We start with a 126-residue nanobody that rests all three of its CDR loops against a DUF3297 family protein from Burkholderiales. The structures are computed rather than measured, so every effect on binding is a prediction too.

The target: MTEPTDKPPLPDRLSIDPRSPHHVAAVFAHEVGIRFNGTEREDVEEYCISEGWVRVPHGRTVDRKGNPVMLKLKGRVEAFYR

The starting nanobody: QVQLVESGGGLVQAGGSLRLSCAASGNIASYAKMGWYRQTPGSQRELVATIEVIYGRYAGNTNYVDSVKGRFTISGDNAKNTVYLQMSSLKPEDTAVYYCNLVDRPGFRRRDYDYWGQGTQVTVSS

The two are predicted to dock like this:
Amino acid sequence: MTEPTDKPPLPDRLSIDPRSPHHVAAVFAHEVGIRFNGTEREDVEEYCISEGWVRVPHGRTVDRKGNPVMLKLKGRVEAFYR
Amino acid sequence: QVQLVESGGGLVQAGGSLRLSCAASGNIASYAKMGWYRQTPGSQRELVATIEVIYGRYAGNTNYVDSVKGRFTISGDNAKNTVYLQMSSLKPEDTAVYYCNLVDRPGFRRRDYDYWGQGTQVTVSS
């Protein structure tokens, strides 16, 4: 296991999905917290601070192709390193 | 915690084939990357092949080091939570300890974390 590198600035938009153009692998070498409307959420898969939204899975719901259904929740988003 | 158990290594003649298996158990996040690395004495571990695992599906993107393209194939079995490395046209230079790796990607609460198996020896004789 290599040591964590220096922490990059948290981007305005970030996704945990490695297929996303908004995925930044170096961030995930560290612990990141997301607050939505002042309350920390543990189920965020993508956020955008300037546009004010998070994407979270809709429970265990899947679409007709078996992909997880995501919800886009509009609100105040804060991201921080722990 | 995640545990990885490799199997399928052994001694094989050049030009032969082997299939490595890596069974994963434990709590794995919705996003993960599984793969194989190999190591000879005195060298660092070298990437061989990876496959993205997304919501339990082993149908994500694959990646291979150039030296094994066309000879090795990585795949997975969702029901068994197992990844395979099919090795064909083996060469003596493929001789190494092969390690299964899983990068767990739990998202914003926890950092990504690498898990490694104990390794399985592959020896290719001329």

Numbering runs sequentially along each chain, without an antibody scheme. In CDR3, F108 nestles among target L14, I16, F28, V32, I34, V44, E45 and Y47, a largely hydrophobic pocket. Binder Y31 in CDR1 and Y55 in CDR2 both hydrogen-bond to target E45. Each round mutates the best design so far, the parent sequence.

We begin with F108Q+Y113F+D114F. Of these CDR3 residues, only F108 holds the target steadily, including a backbone hydrogen bond to V32. The variant is predicted to bind far more weakly than the parent sequence. It has no reliable pose; a polar amide may suit the pocket poorly, though the mutations aren't separated.

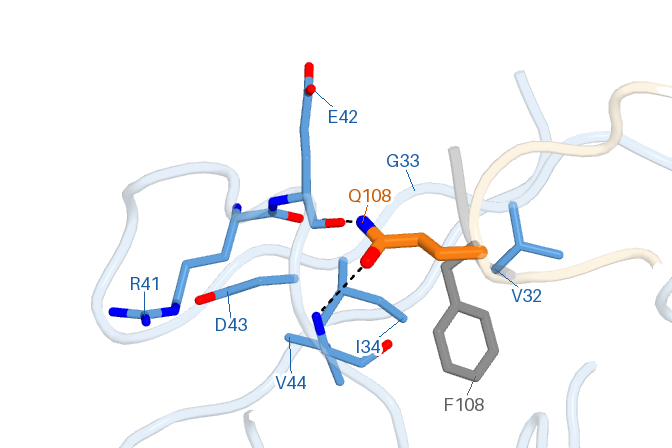
F108Q near target V32, I34 and V44, with the old side chain gray, the new one orange and target residues blue. Each close-up shows one of several predicted models, with close polar atoms joined by dashes; only those that persist from model to model count as bonds in the text.

Next, A32S changes a CDR1 alanine with no lasting target contact. We mark it as strongly reducing predicted affinity. The binder's placement becomes uncertain, and the contacts don't explain why.

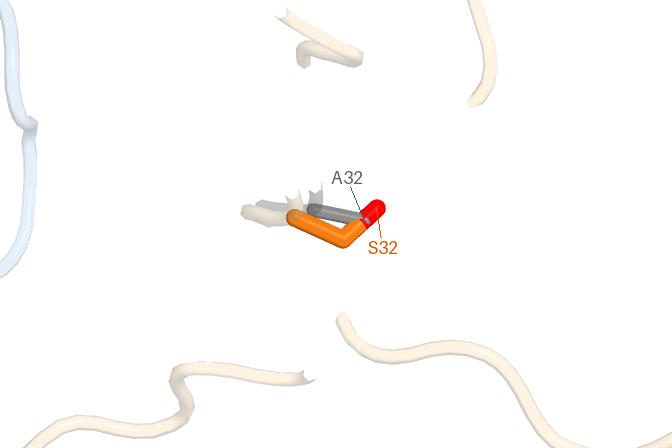
A32S laid onto the parent pose, with no target residue close enough to draw.

R111H replaces a CDR3 arginine lying against target A29 and H30. Against the parent sequence, the prediction comes back worse. No clear pose emerges; perhaps histidine lacks the reach.

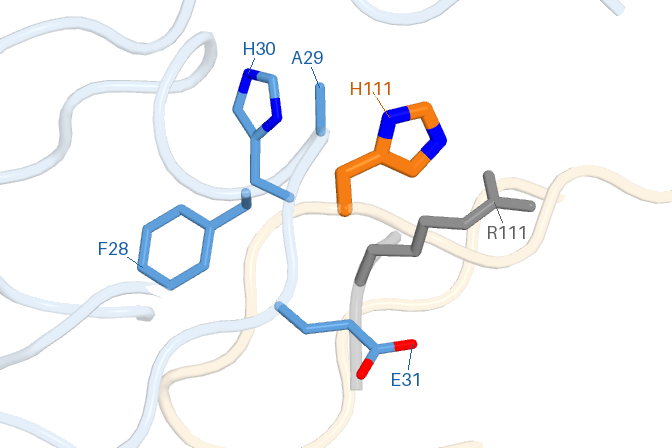
R111H laid onto the parent pose, near target A29 and H30.

Now consider Y31W+I54L+Y113F. Y31 lies against target I16, D17, P18 and E45, I54 meets target R19, and Y113 has no steady partner. Modelled binding is greatly diminished. The pose is unresolved, and tryptophan's bulk is one possible cause.

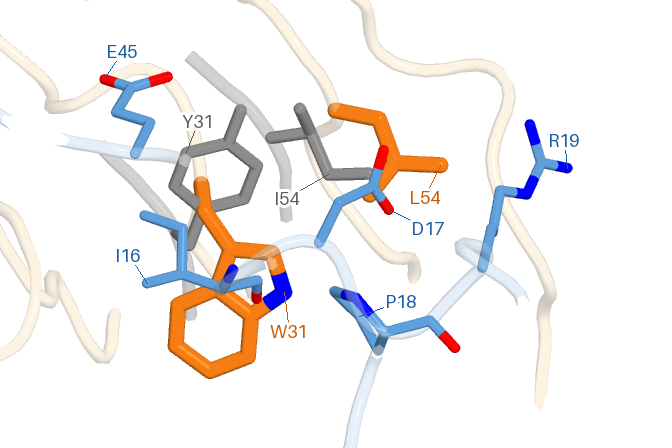
Y31W and I54L beside target P18, R19 and E45.

Y31R changes only that tyrosine, with its hydrogen bond to target E45. This variant is a far weaker predicted binder than the parent sequence. It finds no dependable placement, suggesting that a complementary charge cannot replace the ring's fit.

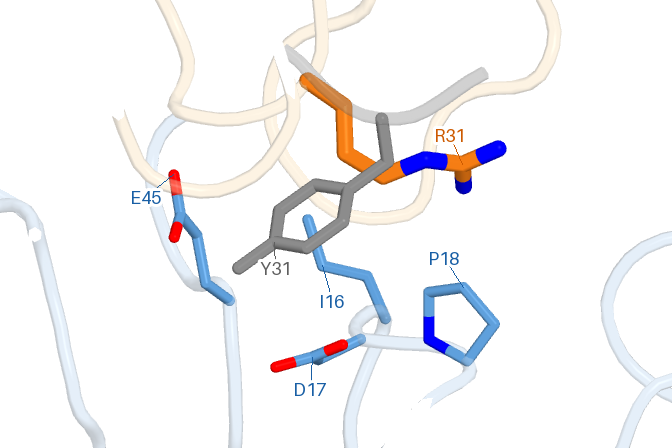
Y31R near target I16, D17, P18 and E45.

In Y31F+E52D+Y113G, the first two positions both touch target P18, while the third has no steady contact. The verdict is a large drop in expected affinity. The model doesn't settle; phenylalanine lacks the hydroxyl for target E45, but the other mutations may contribute.

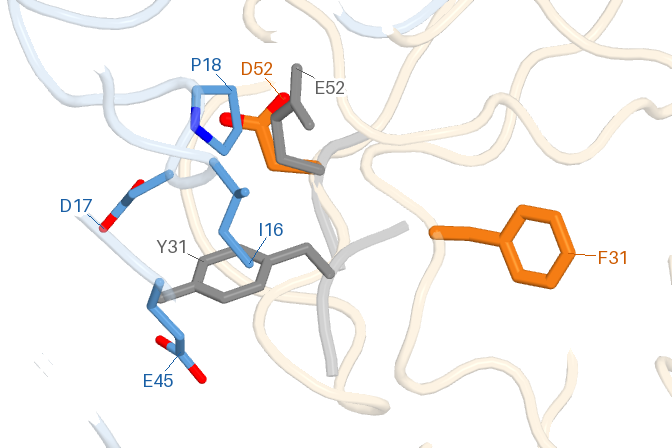
Y31F and E52D laid onto the parent pose, near target P18 and E45.

Y31H puts a smaller, polar ring where tyrosine spans target P18 and E45. It fares far worse than the parent sequence in predicted binding. With no trustworthy pose, we can only infer that tyrosine's shape and hydroxyl work together.

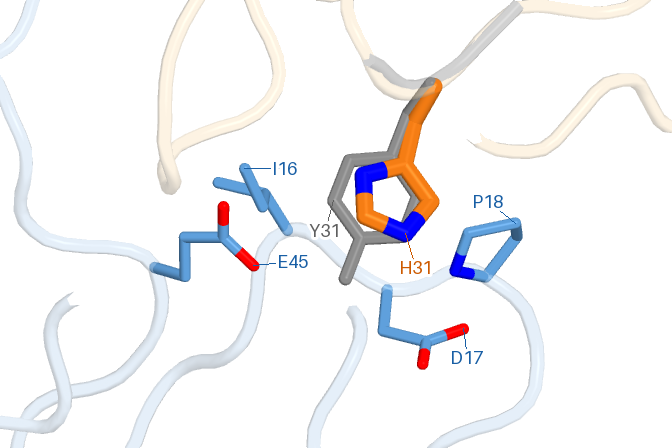
Y31H laid onto the parent pose, beside target I16, P18 and E45.

Here we examine G107L+F108W+R109A. G107 grazes target I16 and F28, F108 occupies the pocket, and R109 forms a salt bridge with target E42. Computed binding falls sharply. No pose is convincing, and either added bulk or the missing arginine could matter.

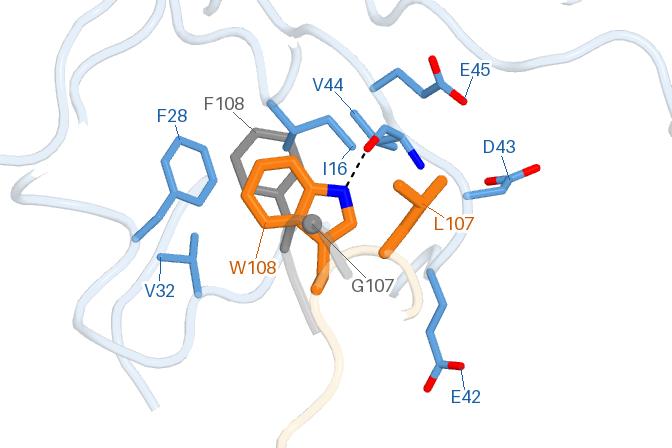
F108W and G107L among target I16, F28, V32 and V44.

R111S shortens the side chain resting on target A29 and H30. The variant is predicted to be a weaker binder than the parent sequence. Its placement is uncertain, but serine and histidine together suggest that arginine's length or charge helps.

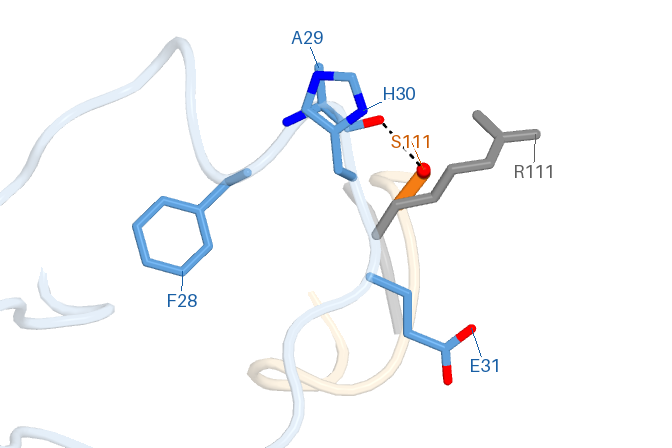
R111S beside target F28, A29, H30 and E31.

F108W, now alone, enlarges the ring in the hydrophobic pocket. We class it as reducing predicted affinity. The pose is again undefined; the pocket may be too snug for a double ring.

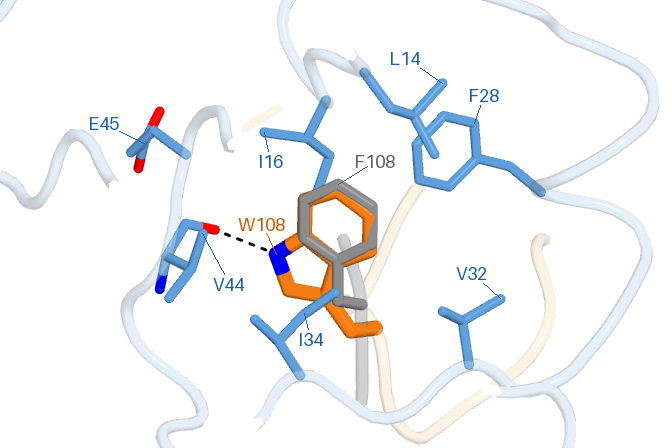
F108W among target L14, I16, F28, V32 and I34.

F108K swaps the same pocket-filling ring for a flexible, charged chain. Relative to the parent sequence, the computed result is far worse. There is no reliable pose, and burying a charge among hydrophobic residues is probably costly.

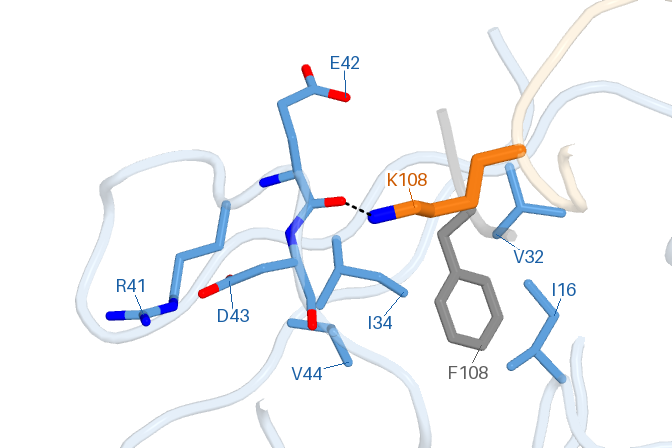
F108K near target I16, V32, I34 and V44.

Take Y31T+F108M+D112Y. Alongside the tyrosine at target E45 and the pocket ring, it changes D112, which leans on target F28 and shares a backbone hydrogen bond with it. Predicted binding is much diminished. The complex is unresolved, plausibly because two well-placed rings go at once.

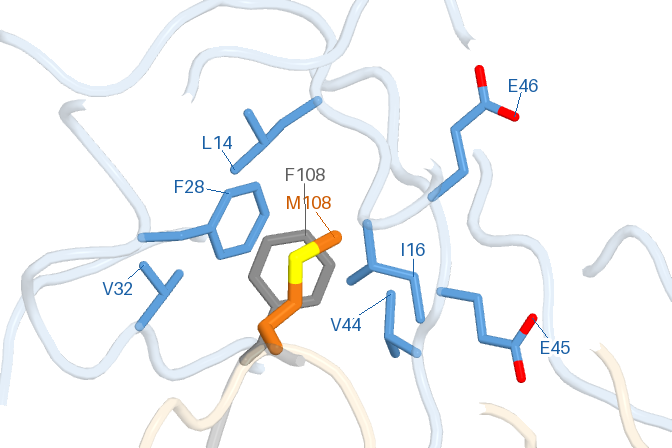
F108M among target L14, I16, F28 and V44.

In A32S+V103R+D112E, only D112 has a steady partner, target F28. This variant is expected to bind more weakly than the parent sequence. It has no clear pose, so contacts cannot explain why the loss is milder than with A32S alone.

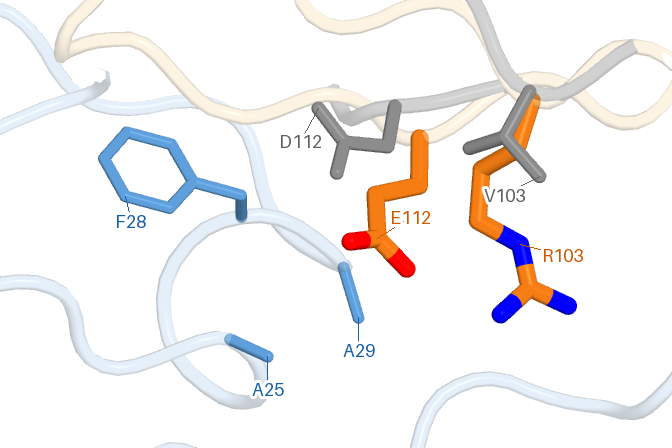
D112E and V103R laid onto the parent pose, near target A25, F28 and A29.

G107L+R109L+R111K alters the glycine brushing target I16 and F28, the salt bridge to target E42, and the arginine on target A29 and H30. It registers as a large loss of modelled affinity. Placement is uncertain; the loop may need glycine's flexibility, though these mutations aren't separated.

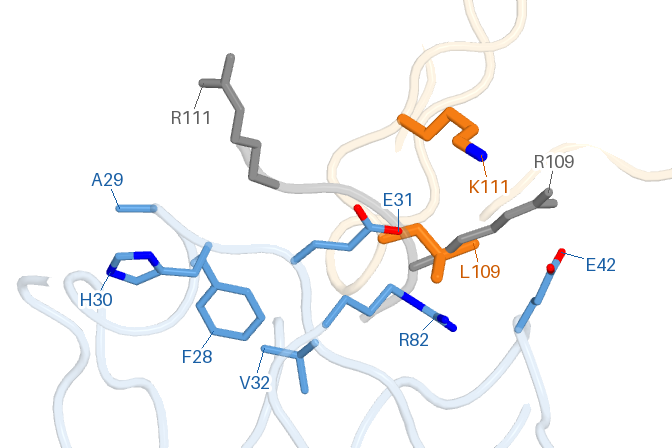
R109L and R111K near target A29, H30, E42 and R82.

R105M+R110S+D112F replaces three charged CDR3 residues. R105 rests on target P18, R110 skims target H30 and E31, and D112 holds target F28. Against the parent sequence, the prediction is far better, and all three mutations are carried forward.

M105 keeps the contact with target P18, S110 hydrogen-bonds to target E42, and F112 has no steady partner. Binder Y55 now leans on target E45, and P106 on target F28. F108 trades its backbone bond to target V32 for one to R82 and leaves target E45, while R109 loses its salt bridge. The loop seems to reseat itself, and no single mutation can take the credit.

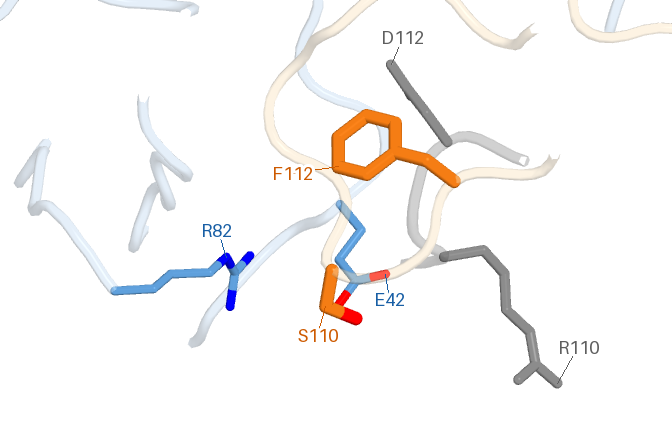
R110S and D112F with target E42 and R82, the old binder laid onto the new pose.

On this new parent sequence we examine R109N, where arginine still lies against target E42. Expected binding drops steeply. N109 touches E42 too, and hydrogen-bonds to target R82 and the backbones of V32 and R41. F108 regains target E45 but loses its bond to R82, and S110 loses its bond to target E42. Asparagine's new bonds may come at the expense of more useful ones.

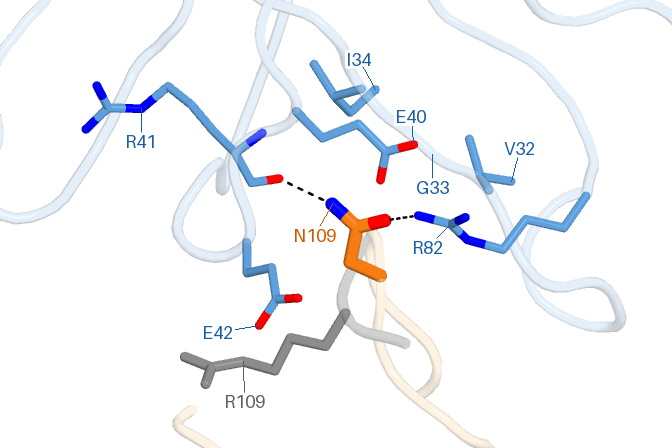
R109N among target V32, R41, E42 and R82.

S30A+Y31S+Y55W takes us to CDR1 and CDR2. S30 hydrogen-bonds to target R60 and both tyrosines to target E45, with Y31 also resting on target I16, D17 and P18, and Y55 on target P68. The variant is a far weaker predicted binder than the parent sequence. Its position is unclear, and removing three bonding hydroxyls together may be the reason.

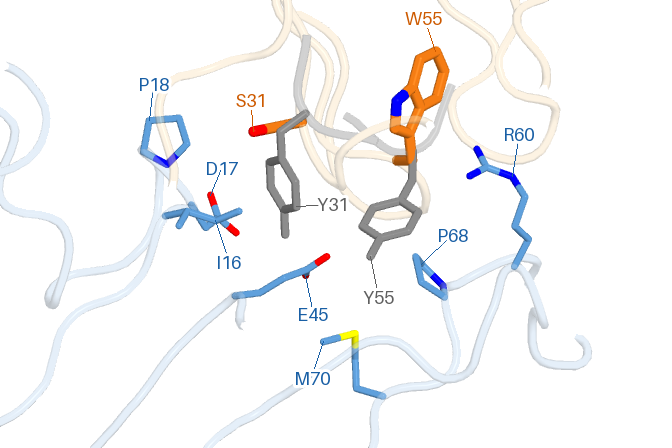
Y31S and Y55W near target P18, E45, R60 and P68.

R109Q replaces the arginine on target E42 with an amide one carbon longer than asparagine. We mark it as enhancing predicted affinity, and it joins the parent sequence. Q109 only brushes target V32, E42 and R82, while S110 adds a backbone hydrogen bond to target E42. Glutamine, unlike asparagine, probably lets its neighbor sit well.

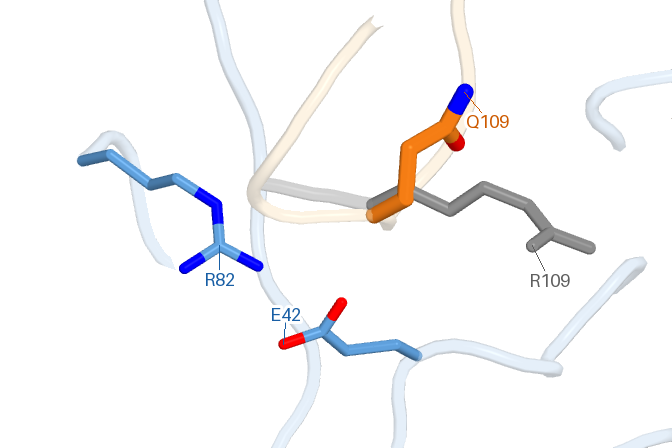
R109Q beside target E42 and R82.

In A29G+A32S+Y55P, neither CDR1 alanine has a lasting partner, while Y55 bonds to target E45 and leans on target P68. Compared with the parent sequence, the prediction is far worse. No firm pose emerges; proline may distort CDR2, but A32S was already costly alone.

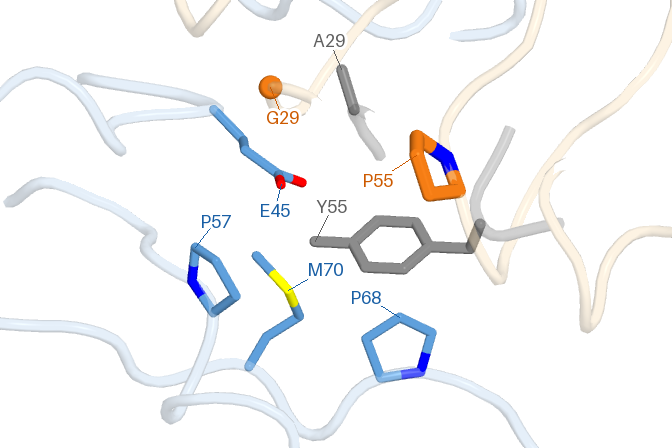
Y55P and A29G with target E45, P57, P68 and M70.

The best design overall carries R105M+R109Q+R110S+D112F. Its interface is confidently modelled, and it is predicted to bind far better than the starting nanobody.

Its sequence: QVQLVESGGGLVQAGGSLRLSCAASGNIASYAKMGWYRQTPGSQRELVATIEVIYGRYAGNTNYVDSVKGRFTISGDNAKNTVYLQMSSLKPEDTAVYYCNLVDMPGFQSRFYDYWGQGTQVTVSS

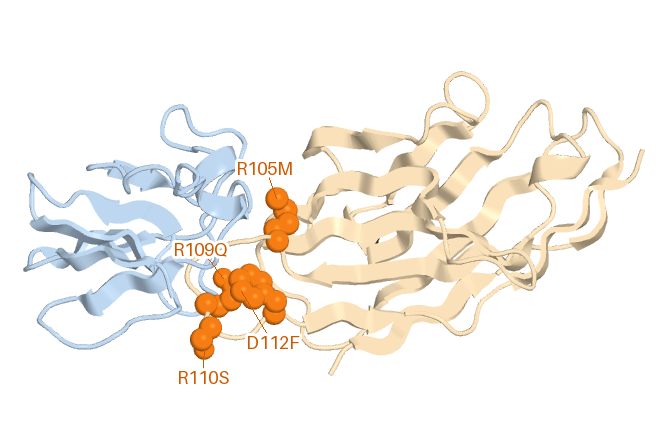
The final complex, target pale blue and binder pale orange, with the side chains that differ from the start as orange spheres.

So what does this target want from a binder? The predictions favor phenylalanine at binder position 108, filling the hydrophobic pocket, and tyrosines at 31 and 55, both bonding to target E45, though 55 is never changed alone. They favor glutamine at 109 beside a serine at 110 that bonds to target E42, the serine arriving together with M105 and F112. Around this core, binder E52, I54 and M105 surround target P18, binder S30 bonds to target R60, and binder R57 to target K65, G66 and N67.

The predictions argue against a charged or larger side chain at 108, replacing Y31, asparagine at 109, shortening R111, and serine in place of binder A32, even though that alanine makes no steady contact with the target.